User: The target is an Activator of Hsp90 ATPase 1 family protein from Bacillales.

Target sequence: MSTVKSHVEGTTLIMERLFKAPRQLVFEAFSTPAHLEKWWGPSGWETKVYSFDFKPGGIWHYCMTCVDKEQGDFYGMESWGKSTFIDIDPYSRIVYTDAFSDADGHVNPDLPVMTITNEFLDTSEGTLFISRSEFPNEEALQQVVEMGAVEGFTSQLDRLEAIVSQ

Starting nanobody, numbered sequentially: QVKLQQSGGGLVQPGGSLRLSCAASESIFSIANMGWYRQAPGNQRELVATITSRGRTKYADSVKGRFTISRDNAKNTVYLQMNNLEPGDTAVYYCNLGLVHPGSEPREYWGQGTQVTVSS

Predicted structure:
Amino acid sequence: MSTVKSHVEGTTLIMERLFKAPRQLVFEAFSTPAHLEKWWGPSGWETKVYSFDFKPGGIWHYCMTCVDKEQGDFYGMESWGKSTFIDIDPYSRIVYTDAFSDADGHVNPDLPVMTITNEFLDTSEGTLFISRSEFPNEEALQQVVEMGAVEGFTSQLDRLEAIVSQ
Amino acid sequence: QVKLQQSGGGLVQPGGSLRLSCAASESIFSIANMGWYRQAPGNQRELVATITSRGRTKYADSVKGRFTISRDNAKNTVYLQMNNLEPGDTAVYYCNLGLVHPGSEPREYWGQGTQVTVSS
Repeated sequence: MSTVKSHVEGTTLIMERLFKAPRQLVFEAFSTPAHLEKWWGPSGWETKVYSFDFKPGGIWHYCMTCVDKEQGDFYGMESWGKSTFIDIDPYSRIVYTDAFSDADGHVNPDLPVMTITNEFLDTSEGTLFISRSEFPNEEALQQVVEMGAVEGFTSQLDRLEAIVSQ
Repeated sequence: QVKLQQSGGGLVQPGGSLRLSCAASESIFSIANMGWYRQAPGNQRELVATITSRGRTKYADSVKGRFTISRDNAKNTVYLQMNNLEPGDTAVYYCNLGLVHPGSEPREYWGQGTQVTVSS
């Protein structure tokens, strides 16, 4: 059984997951560089956070490096990302952009930039996490889905669960 | 859809030089990891050289000092300069482009292959 539900509305990819953890702990996993370095990125990749200013207009710049020799051709590959925080409602919601970047923090203007809204809702069983990724158009959404976005994010959320269930 | 178009290659005498080129069809090249691999008949495909988006390179021991990988992001092109070629370098050479987004599975794209033959 999938632990993540996903669907598309227009140009928005929506992913939902119930975490058996308090909202504060789940929110802190997204707002703490040391936590992000533990769960952010595909399985077998290490994330390093180079900038993290958790406020509206703040920059989050990071690199993922494949350290798993079992992944063959991917071993040693790097992927850089740059996010700008737009709005933060403590323990309830984070809005940010997400873009591919180079190591110097340059975003390629021809590549899609997503706007991500992460919501954290209290329930009787824990925290309902809802992620809405708004794409600039259908082609950009399809490109990221073809890159395995649903599968990859599900894997990341499994690692986040391990952190907050300590 | 990412497409990779290779060029260069051919027949060369031992000690000669060739330059392989691989152009990506899309602007995502600047954030991609690029590589060159080769496969001789009856062998597994093997790594020759890689270059990350920030320019960090890695080479197979058999080609260190003789081959140079480079990238030109303005042209969406990766190069392999092959100097001092030996008969053992004879193979089909493949260009590779690797991408990963934090919420995604890693993806690879391969070029069509280019024959390099070093006469013995």

Reply: All structures and binding outcomes here are computed predictions, not measurements.

User: What does L99F+P102I do in CDR3?

Reply: The starting design has no reliable pose, so neither residue has assignable contacts. The pair is predicted to be neutral. The candidate also lacks a dependable placement, and the start remains the baseline.

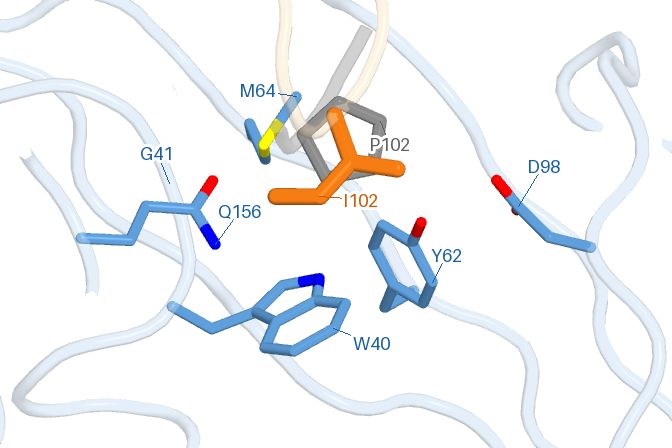
P102I near target W40, Y62 and M64, with the old side chain gray, the new orange and target residues blue. The close-ups each come from a single predicted structure, whose polar contacts are dashed; the discussion ignores those that don't recur across predictions.

User: And R54M+G98R, in CDR2 and CDR3?

Reply: Again there are no trustworthy contacts beforehand. Computed binding goes up sharply, making this the baseline. M54 lies against target S101, V107 and N108, while R98 packs against target F74 and M77 and forms a salt bridge with D73. That charge pair plausibly anchors the pose, though neither mutation is tested alone.

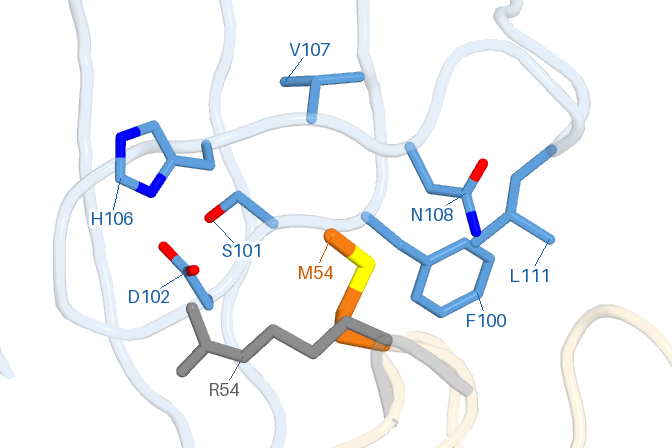
R54M near target S101, V107 and N108, with the old binder overlaid on the new pose.

User: What about S27Y+I28H in CDR1?

Reply: S27 hydrogen-bonds to target E139 and Q143, and I28 touches target Q143 and M147. The candidate scores about level, so the baseline stands. Y27 trades those bonds for packing on target E139, A140 and Q143, and H28 adds target V144. Gains and losses may cancel.

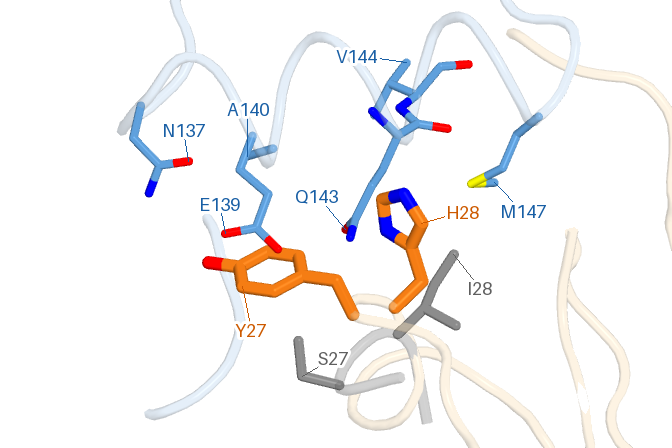
S27Y+I28H near target E139, Q143 and M147.

User: How does M54R+R98E fare?

Reply: M54 rests on the target loop around N108, and R98 pairs with target D73. The change is predicted to be strongly deleterious and is dropped. No reliable pose survives, probably because glutamate would repel that aspartate, although position 54 changes too.

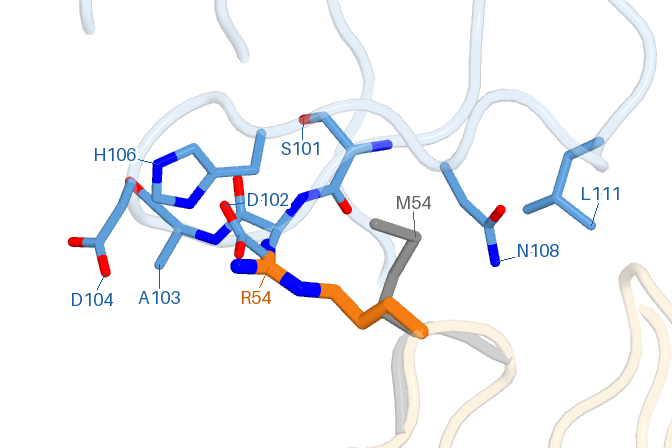
M54R near target S101 and N108, with the variant overlaid on the earlier pose.

User: What happens with I28F+P102Q?

Reply: I28 contacts target Q143 and M147. P102 sits on target W40, Y62 and M64, its backbone bonded to Q156. This candidate is superior by the score and becomes the baseline. F28 additionally reaches target F100, L111 and P112, a hydrophobic patch that should suit its ring, while Q102 keeps target W40 and Y62. Binder S30 and Y37 gain hydrogen bonds to target N108 and D73, respectively.

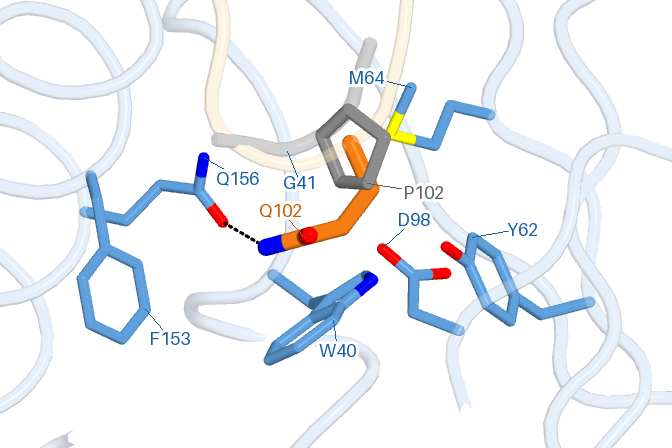
P102Q near target W40, Y62 and Q156.

User: And F28V+E105H?

Reply: F28 covers that patch, and E105 in CDR3 leans on target G152. The pair is predicted to weaken binding greatly and is discarded. V28 retains only target M147, H105 merely grazes the target, and the hydrogen bonds from binder S30 and Y37 disappear. Valine seems too short for the patch.

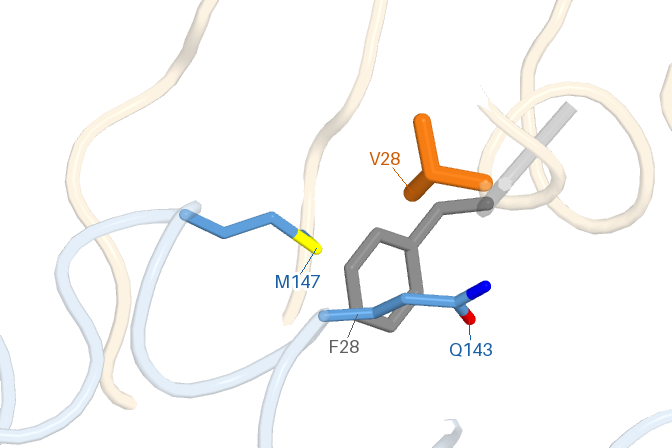
F28V near target Q143 and M147, with the old binder overlaid on the new pose.

User: What does S30R+V100D do?

Reply: S30 bonds to target N108. V100 nestles among target W45, F74, M77 and S79, with a backbone bond to S79. Computed binding falls steeply, so the baseline stays. The pose becomes uncertain: burying a charge among hydrophobic residues is probably costly, and arginine may not fit where serine does.

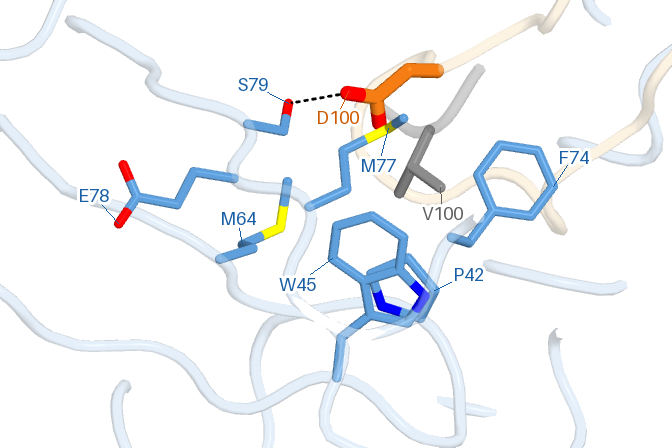
V100D near target W45, F74, M77 and S79.

User: How about H101T+E105S?

Reply: H101 hydrogen-bonds to target D98 and packs against target F100 and M147, while E105 touches target G152. The predicted effect is neutral, and neither is kept. T101 preserves the packing without the bond, and S105 only brushes the target, suggesting that neither original side chain is essential.

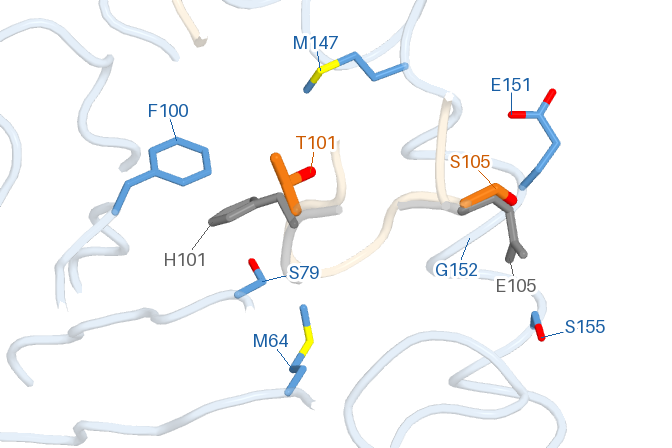
H101T+E105S near target F100, M147 and G152.

User: And S104Q+E108F?

Reply: In CDR3, S104 touches target M147 and E108 touches target F74. The candidate is far inferior by the score and is set aside. It has no dependable pose to explain why, though glutamine may crowd position 104.

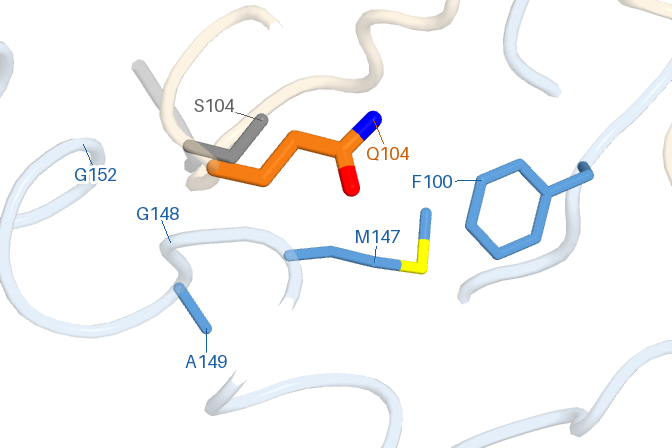
S104Q near target M147, G148 and A149.

User: What about N33D+S104G?

Reply: N33 in CDR1 rests on target M77, and S104 on target M147. Computed binding hardly moves, leaving the baseline in place. D33 keeps its contact, while G104 makes only glancing ones around target G148 and A149. The serine side chain apparently contributes little.

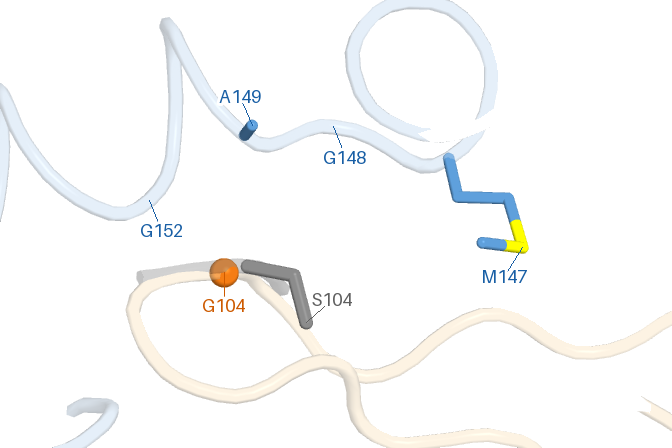
S104G near target M147, A149 and G152.

User: How does R98K+R107W compare?

Reply: R98 makes the salt bridge to target D73, and R107 packs on target M147 and bonds to its backbone. The pair is predicted to be deleterious and is not adopted. Both replacements keep the packing but lose the polar interactions, which may depend on arginine's reach and hydrogen-bond donors.

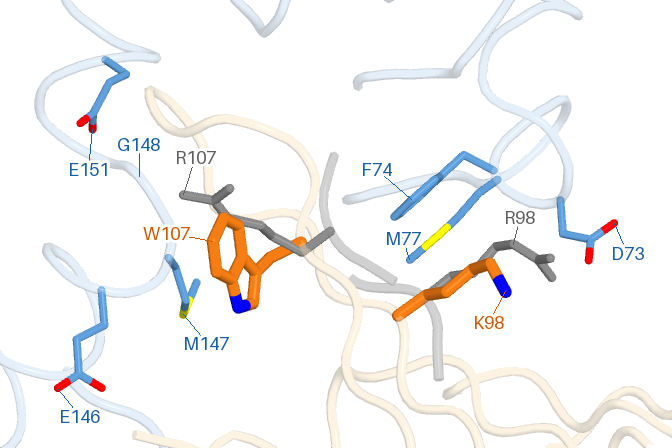
R98K+R107W near target D73, F74 and M147.

User: And V100Y+P106A?

Reply: V100 and P106 both lie against target W45 and F74, with P106 also meeting target P42. Computed binding drops heavily, and the baseline is retained. No reliable pose emerges. Tyrosine may be too bulky, or alanine may sacrifice proline's packing and rigidity.

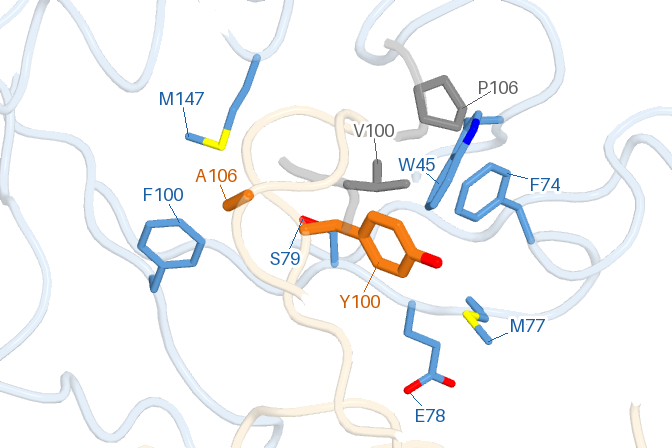
V100Y+P106A near target W45, F74 and M77.

User: What does M54R+S104T do?

Reply: By now M54 only skims target A103, and S104 touches target M147. This candidate is predicted to strengthen binding and becomes the baseline. R54 stays peripheral, whereas T104 adds target A149, perhaps through its extra methyl group. The backbones of binder G103 and E105 gain bonds to target Q156 and M147, respectively. Since R54 is tolerated here, position 98 more likely drives the earlier swings involving both sites.

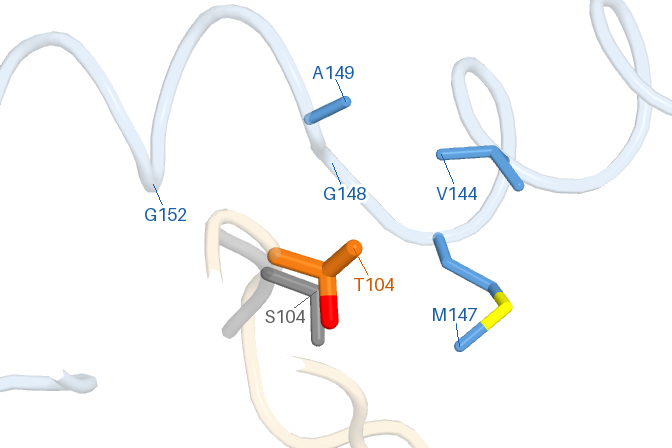
S104T near target M147, G148 and A149.

User: How about Q102I+G103Y?

Reply: Q102 now packs on target W40, Y62 and M64 and bonds to Q156, while G103 makes backbone bonds to target F153 and Q156. The candidate is inferior by the score and is dropped. I102 loses target Y62. Y103 bonds to target Y96 and packs on I116, A149 and F153, but glycine's backbone bonds vanish, as do the bonds from binder H101 to target D98 and binder E105 to target M147. The added bulk may displace the loop.

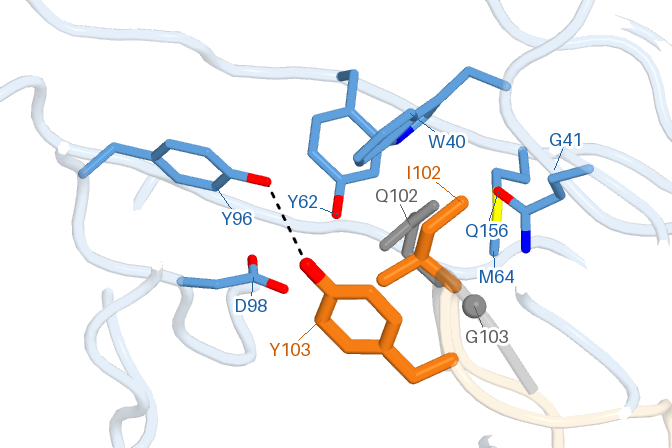
Q102I+G103Y near target W40, Y62, Y96 and Q156.

User: And F28M+R107F?

Reply: F28 contacts target F100, L111, P112 and Q143. R107 lies on target M147 and now bonds to the backbone of target E146. Computed binding goes down, so the baseline holds. M28 loses target P112, and F107 keeps the packing without the bond. Either loss could matter.

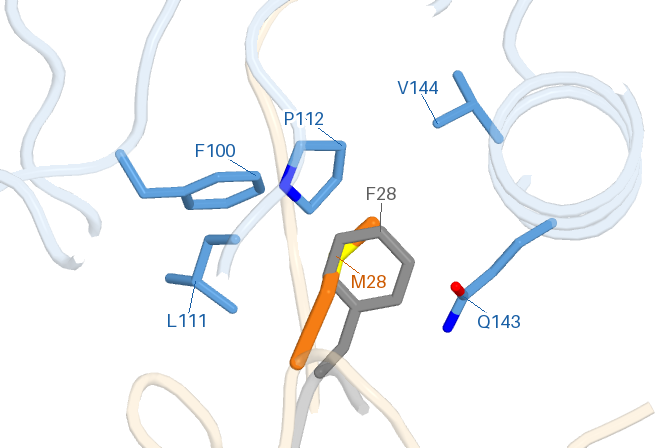
F28M near target F100, L111 and P112.

User: Which design is best overall?

Reply: The baseline carrying I28F+G98R+P102Q+S104T, with position 54 back to arginine. It scores far above the start and has a confidently modelled interface.

Final sequence: QVKLQQSGGGLVQPGGSLRLSCAASESFFSIANMGWYRQAPGNQRELVATITSRGRTKYADSVKGRFTISRDNAKNTVYLQMNNLEPGDTAVYYCNLRLVHQGTEPREYWGQGTQVTVSS

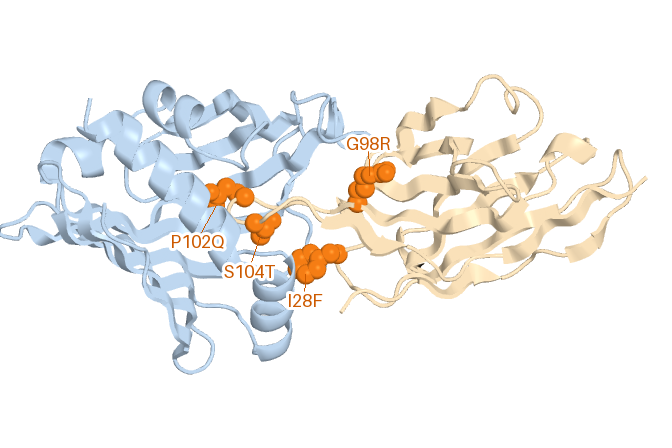
The final complex, with the target pale blue, the binder pale orange and side chains differing from the start as orange spheres.

User: What does this target want from a binder?

Reply: Mutations come in pairs, so individual roles are inferred. The predictions favor arginine at binder position 98, facing target D73, and phenylalanine at 28, covering target F100, L111 and P112. CDR3 carries most of the interface: compact, hydrophobic V100 and P106 against target W45, Q102 by target W40 and Y62, G103 for close backbone bonding, small T104 by target A149, and R107 bonding to the target backbone. Binder positions 33, 54 and 101 appear more forgiving.

The predictions argue against an acid or lysine at binder position 98, charge or bulk at 100, large side chains at 103 or 104, valine or methionine at 28, and aromatics at 107.